# A nanobody against a plant WD40 domain

How can a binder cover a surface where greasy and aromatic side chains lie among charged ones? It must bury the first kind while leaving the second with partners or water. That is the problem on these strands and loops of the anaphase-promoting complex subunit 4 WD40 domain-containing protein from Eutrema salsugineum. Every structure and binding outcome here is computed, not measured.

Target: MATLDSGTTCSSWNHSGHRLATGSLDGILSVYDSPVPSSSSSSSFTCTSKVRVSESSVAKIVWLPSEYGDAVACICEDGSLSIWEEVSEDTHALEWKSCKSIKNQSSQVLDVQFGVSRKSLKMVAAYSDGYLRVFELLNPLELKNWQLQVAYSYTTSLTSRL

Starting nanobody: DVQLVESGGGLVQPGGSLRLSCAASGDISSINLMGWYRQAPGKQRELVATISSGGIINYADSVKGRFTISRDNAKNTVYLQMNSLRPEDTAVYYCNAEKQLRDFLLKLYWGQGTLVTVSS

Computed backbone of the complex, before any changes:
């Protein structure tokens, strides 16, 4: 059994509700498994992975659609956005590896949302400069090459707050 | 660095047409999105149209059906055909390019602008 670490700043359940990702003030991504029921015994809540994704605090975690495997986008307070996926190494251990990591942006990523259209994965990112940008994953088998397709102003977008 | 040079602005009567051009030069690798923005006096700059290197296009609602954006990737030039112009289209039009340094890391470039005046 594990409890969430002190300094947890954000969390996100995957789409099935069996996995919880958390981010910390120290820039640590932690992943916890909600146990699969195997009778009437109670589930154990187990931390399966920890990885540093940034030197700055993790502000938001967003799971990618499950057909792309277990992967998350991490938004950190330094304005960075990174994509992390769980991979199996030859050692039986599951590890989370960065598909893309970005620092020192001139405008910060504030939020992301994923969608699938015509078997193409898209990510909508809200930037601190007032524009939404849509990126398309170029290779559905690898989560590392994303191409900018379009920009929208916030004042005309669904994410505008007054 | 990237330099953007606009041309084609001018004075035109309502209902008229203009065609804007924007040529990109310099280190133009990884410019994936180009577009047009405009700023009328006393207003904020607003997006007019964008076009990706793959031909994906977005228009502001206010210009849809009247304006057409196109791109010549070989010349790294984007065009804005403006038809059925109205007085409210009067603005300085700016070319924009968004270079992907790496996937989500962007550098934005702006031209100096070209004035479009729609007046009788």

Numbering is sequential along each chain, not by an antibody scheme. Each step mutates the working design, the best so far. Residues belong to the nanobody unless assigned to the target.

## Step 1: proline in place of Leu33, glutamate in place of Ile56

Leu33 in CDR1 rests on target Leu148, Val150 and Ala151, and Ile56 in CDR2 on target Gln149. The variant is predicted to bind far more weakly. No reliable pose emerges; proline may distort the backbone, or glutamate may bury a charge.

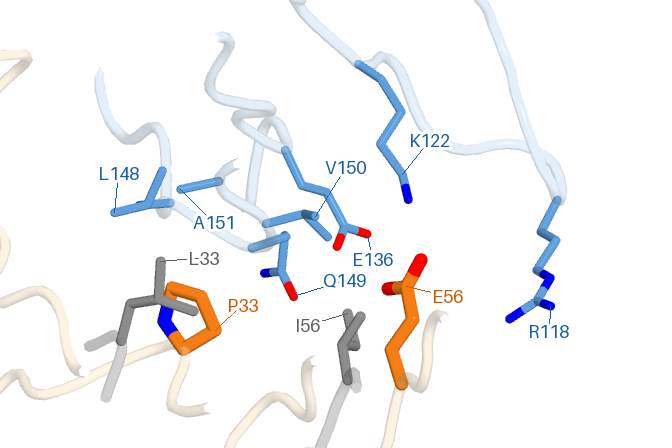
Pro33 and Glu56 near target Leu148 to Ala151, with old side chains gray, new ones orange and target residues blue. In every panel, a dashed line is a polar contact in that particular model; a bond that most other predictions lack is treated as absent in the text.

## Step 2: histidine in place of Asn58, leucine in place of Gln100

Asn58 hydrogen-bonds to the target backbone at Ala151, and Gln100 does so at Trp146 and Leu148. The modelled interface deteriorates sharply, leaving no dependable pose. Leucine cannot make glutamine's hydrogen bonds, though histidine may share the blame.

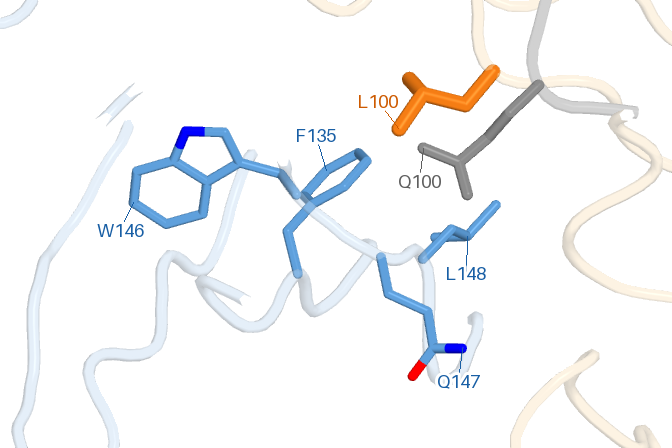
Leu100 with target Phe135, Trp146, Gln147 and Leu148.

## Step 3: arginine in place of Gly54, threonine in place of Leu105

Gly54 has no steady partner, while Leu105 in CDR3 touches target Ile102 and Gln105. This pair is predicted to bind more tightly and becomes the working design. Thr105 keeps both contacts, and Arg54 forms a salt bridge with target Glu136, a plausible but unisolated source of the gain.

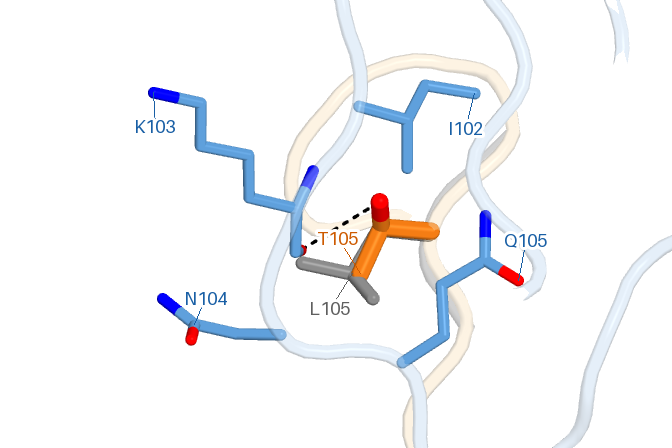
Thr105 beside target Ile102 and Gln105.

## Step 4: methionine in place of Phe104

Phe104 sits among target Leu81, Ile83, Met123, Phe135 and Trp146, its backbone hydrogen-bonded to target Tyr127. Predicted binding is much weaker. Methionine reaches target Lys100 and Ile102 but loses target Leu81, Ile83, Met123 and the hydrogen bond. A flexible chain apparently fills this hydrophobic pocket less well than a flat ring.

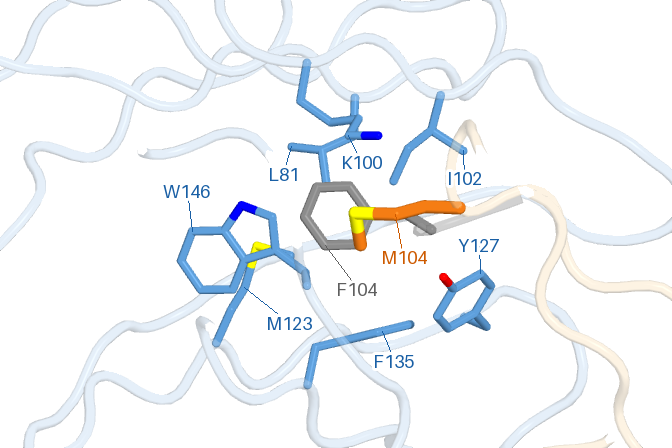
Met104 with target Leu81, Lys100, Ile102, Phe135 and Trp146.

## Step 5: isoleucine in place of Glu98

Glu98 forms a salt bridge with target Arg133 and touches target Leu148. The modelled interface deteriorates greatly. Isoleucine keeps the leucine contact but cannot pair with arginine, so the charge probably matters.

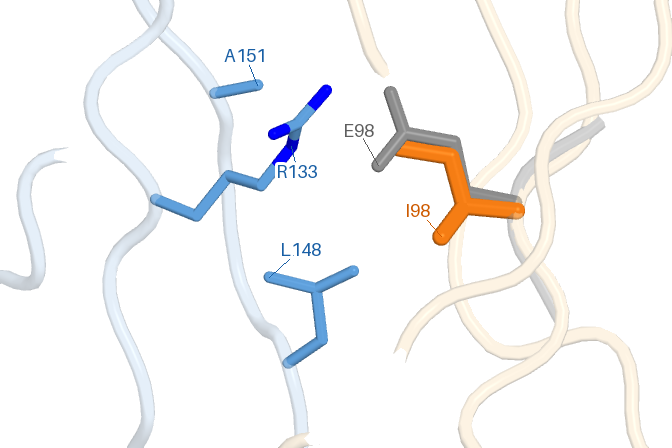
Ile98 with target Arg133 and Leu148.

## Step 6: tyrosine in place of Leu33 and of Asn58

Both residues lie against target Val150, and Asn58 bonds to the backbone just beyond it. The variant is predicted to bind much more weakly. Its pose is uncertain; either ring might crowd this strand.

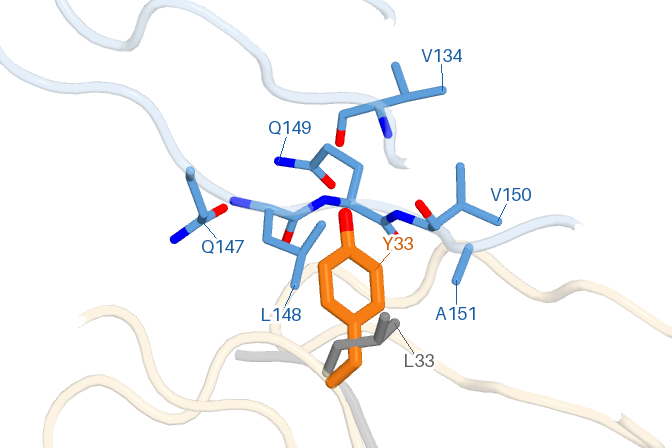
Tyr33, laid onto the earlier design's pose, near target Leu148 to Ala151.

## Step 7: tyrosine in place of Phe104, serine in place of Thr105

Phe104 occupies the pocket, and Thr105 touches target Ile102 and Gln105. Predicted binding falls steeply, and no trustworthy pose results. Burying tyrosine's hydroxyl could be costly, but serine's effect cannot be separated.

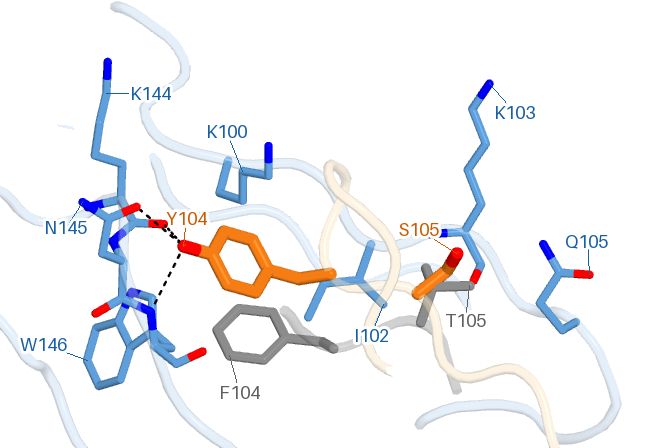
Tyr104 and Ser105 near target Lys100, Ile102, Gln105 and Trp146.

## Step 8: asparagine in place of Asp103

Asp103 currently leans on target Lys100. The modelled interface is about as good as before, and the working design stays. Asparagine instead contacts target Trp146 and hydrogen-bonds to the target backbone there and at Lys144, perhaps an even trade.

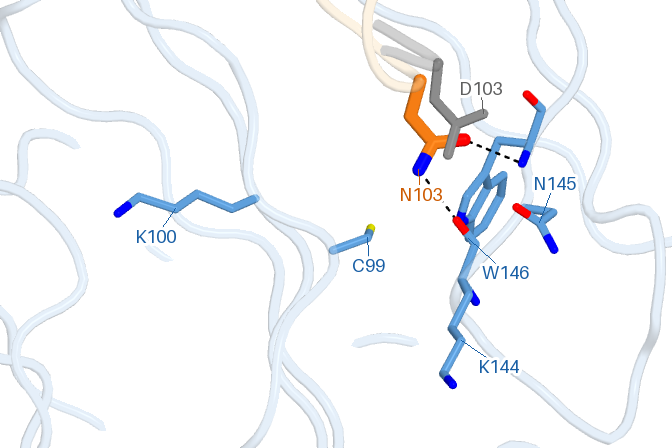
Asn103 with target Lys100, Lys144 and Trp146.

## Step 9: valine in place of Phe104, methionine in place of Thr105

Phe104 reaches target Ile83 and Trp146 within the pocket, while Thr105 meets target Ile102 and Gln105. Far weaker binding is predicted. Valine retains some pocket contacts but loses those two, and methionine loses target Gln105. An underfilled pocket is a likely contributor.

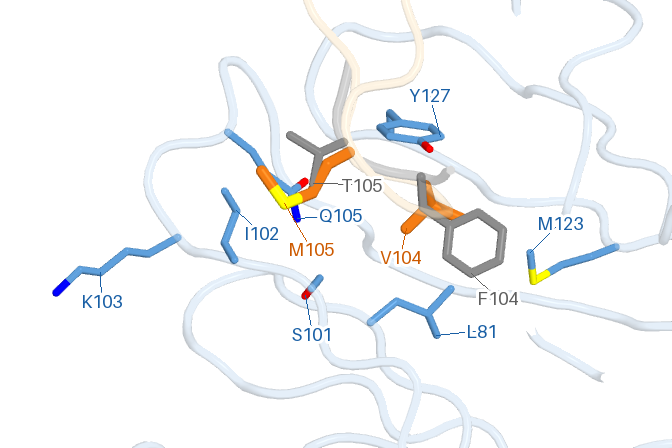
Val104 and Met105 near target Leu81, Ile102, Met123 and Tyr127.

## Step 10: phenylalanine in place of Leu108

Leu108 only grazes target Asp129 and Arg133. The modelled interface deteriorates badly. The ring settles against that arginine, while Asp103 loses target Lys100 and Leu106 loses target Phe135, suggesting that the bulk disturbs CDR3.

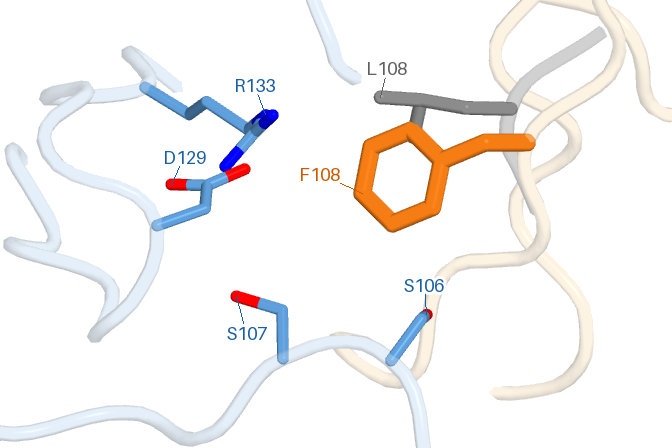
Phe108 near target Asp129 and Arg133.

## Step 11: phenylalanine in place of Leu33, asparagine in place of Ser52

Leu33 and Ser52 cover the target strand from Leu148 to Ala151, with serine against target Gln149. The pair is predicted to bind far more weakly. Without a credible pose, crowding by these larger side chains is only a guess.

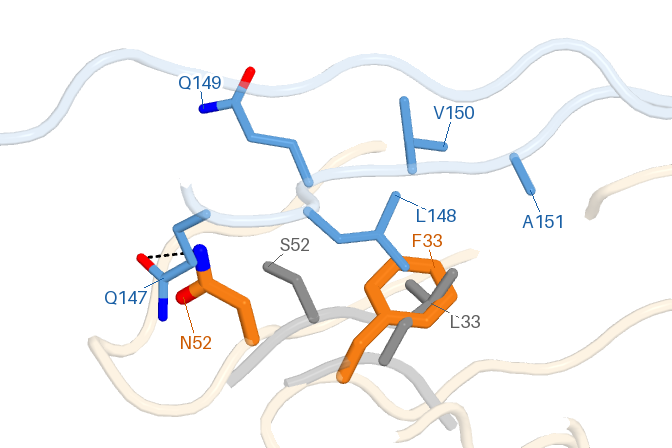
Phe33 and Asn52 near target Leu148 to Ala151.

## Step 12: aspartate in place of Arg102, alanine in place of Thr105

Arg102 brushes target Ser101 and Ile102, and Thr105 touches target Ile102 and Gln105. The modelled interface improves, and both mutations are carried forward. Asp102 makes little contact and Ala105 keeps only the glutamine, but new hydrogen bonds join Asp103 to the target's Asn145 backbone, and the Leu106 and Leu108 backbones to target Ser106. The loop may sit better, through either mutation.

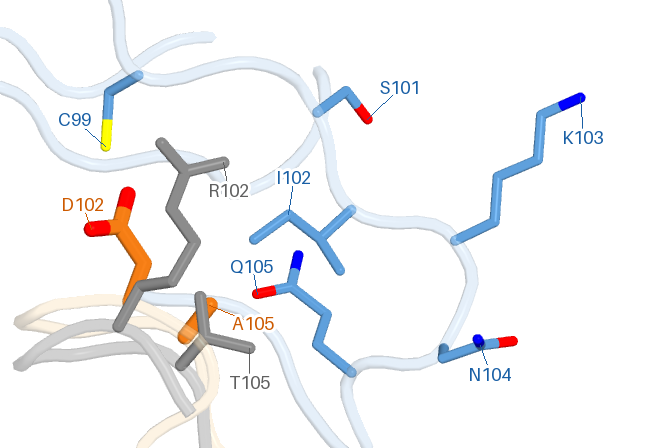
Asp102 and Ala105 near target Cys99, Ile102 and Gln105.

## Step 13: tyrosine in place of Asn32, phenylalanine in place of Leu106

Asn32 hydrogen-bonds to target Gln147, and Leu106 lies against target Tyr127, Arg133 and Phe135. Predicted binding weakens greatly. Tyr32 loses the hydrogen bond, Phe106 leaves target Phe135, and Asp103 loses its bonds to the target backbone. The rings may displace their loops.

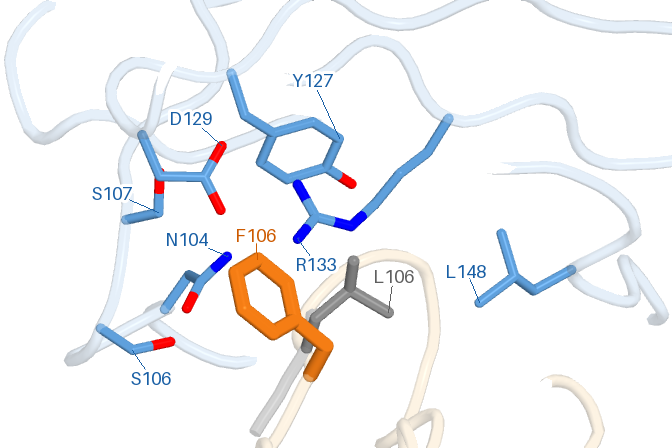
Phe106 near target Ser106, Ser107, Tyr127 and Arg133.

## Step 14: phenylalanine in place of Leu33, asparagine in place of Arg54

Leu33 covers target Leu148, Val150 and Ala151, and Arg54 pairs with target Glu136. The modelled interface deteriorates severely, with no convincing pose. Added bulk, the missing positive charge or both could be responsible.

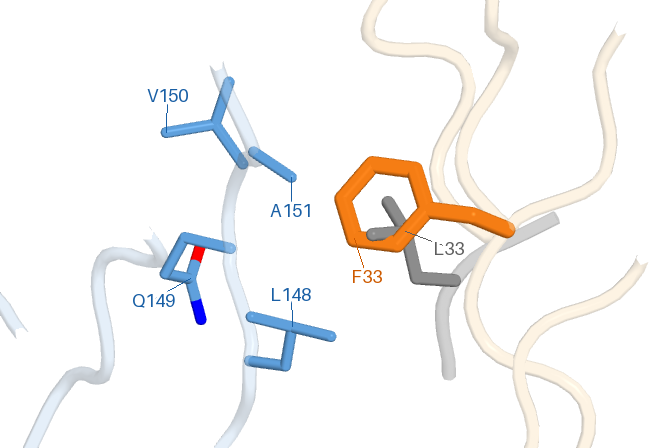
Phe33 near target Leu148 to Ala151.

## Step 15: tyrosine in place of Asn32, glutamine in place of Phe104

Asn32 bonds to target Gln147, while Phe104 fills the pocket. This variant is predicted to bind much more weakly and finds no reliable pose. A polar amide should suit the greasy pocket poorly, although tyrosine may also contribute.

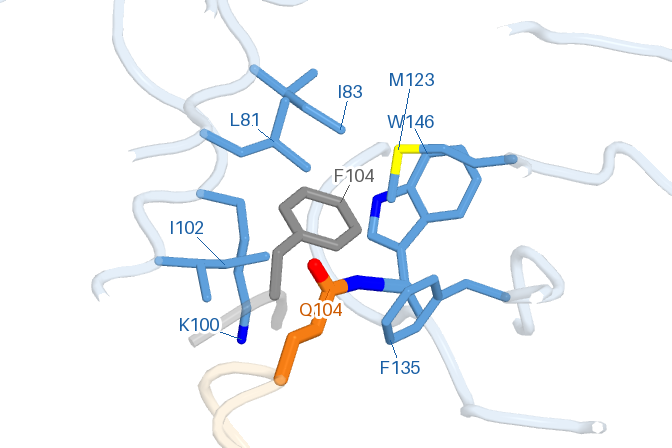
Gln104 near target Leu81, Ile83, Met123, Phe135 and Trp146.

## Step 16: phenylalanine in place of Leu108

Leu108 now touches target Ser106 and bonds to it through its own backbone. Weaker binding is predicted, though the drop is smaller than in step 10. Phenylalanine gives up that serine for target Ser107 and Arg133, again suggesting that a ring shifts the loop.

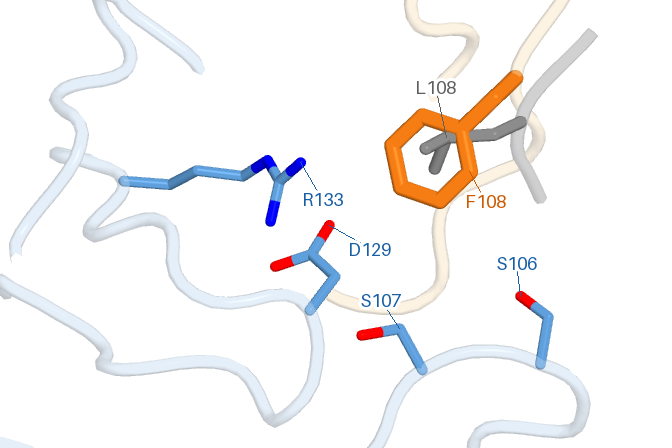
Phe108 with target Ser106, Ser107 and Arg133.

## Step 17: isoleucine in place of Leu101

Leu101 rests on target Ile102 and Asn104. The variant is predicted to bind more tightly and is kept. Isoleucine has no steady target contact, and the bonds to target Ser106 disappear. However, Asp102 gains a salt bridge with target Lys100, and Arg54 a hydrogen bond to target Gln147. Branching close to the backbone may reshape CDR3, an indirect effect.

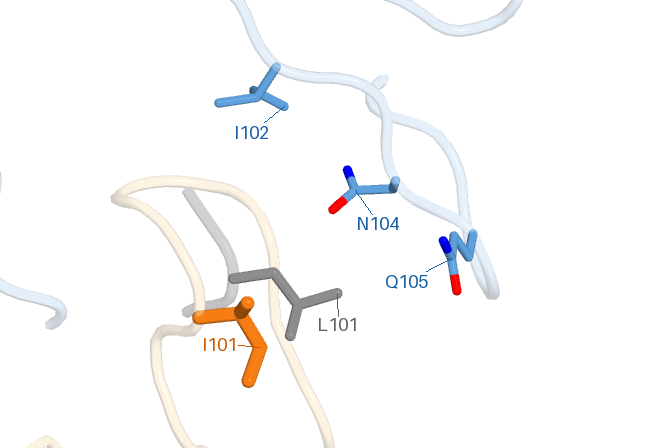
Ile101 near target Ile102, Asn104 and Gln105.

## The resulting design

The best design overall carries Arg54, Ile101, Asp102 and Ala105. Its modelled interface is confident, and it is predicted to bind far more tightly than the starting nanobody.

Final nanobody: DVQLVESGGGLVQPGGSLRLSCAASGDISSINLMGWYRQAPGKQRELVATISSRGIINYADSVKGRFTISRDNAKNTVYLQMNSLRPEDTAVYYCNAEKQIDDFALKLYWGQGTLVTVSS

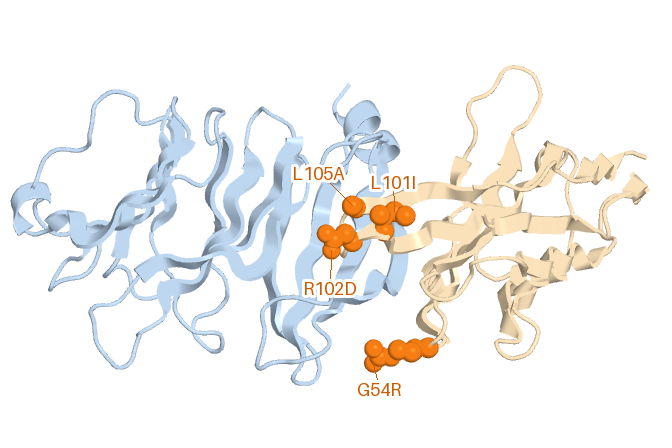
The final complex, with target pale blue, nanobody pale orange and side chains that differ from the start as orange spheres.

## What this target wants

The predictions favor phenylalanine at 104 in the hydrophobic pocket, with Leu106 nearby on target Tyr127, Arg133 and Phe135. They also favor complementary charges: Glu98 for target Arg133, Arg54 for target Glu136, and Asp102 and Asp103 for target Lys100. Of these, only Glu98 proves sensitive when changed alone, while position 103 tolerates asparagine when tested. Isoleucine is preferred to leucine at 101, and alanine suffices at 105.

Along the target stretch from Trp146 to Tyr152, the favored designs keep Leu33 for packing, Asn32 for target Gln147, and Asn58 and Gln100 for backbone hydrogen bonds, though these are tested only in paired mutations. The predictions argue against replacing Phe104, making position 98 hydrophobic or putting phenylalanine at 108, and more tentatively against aromatic rings at 32, 33, 58 and 106.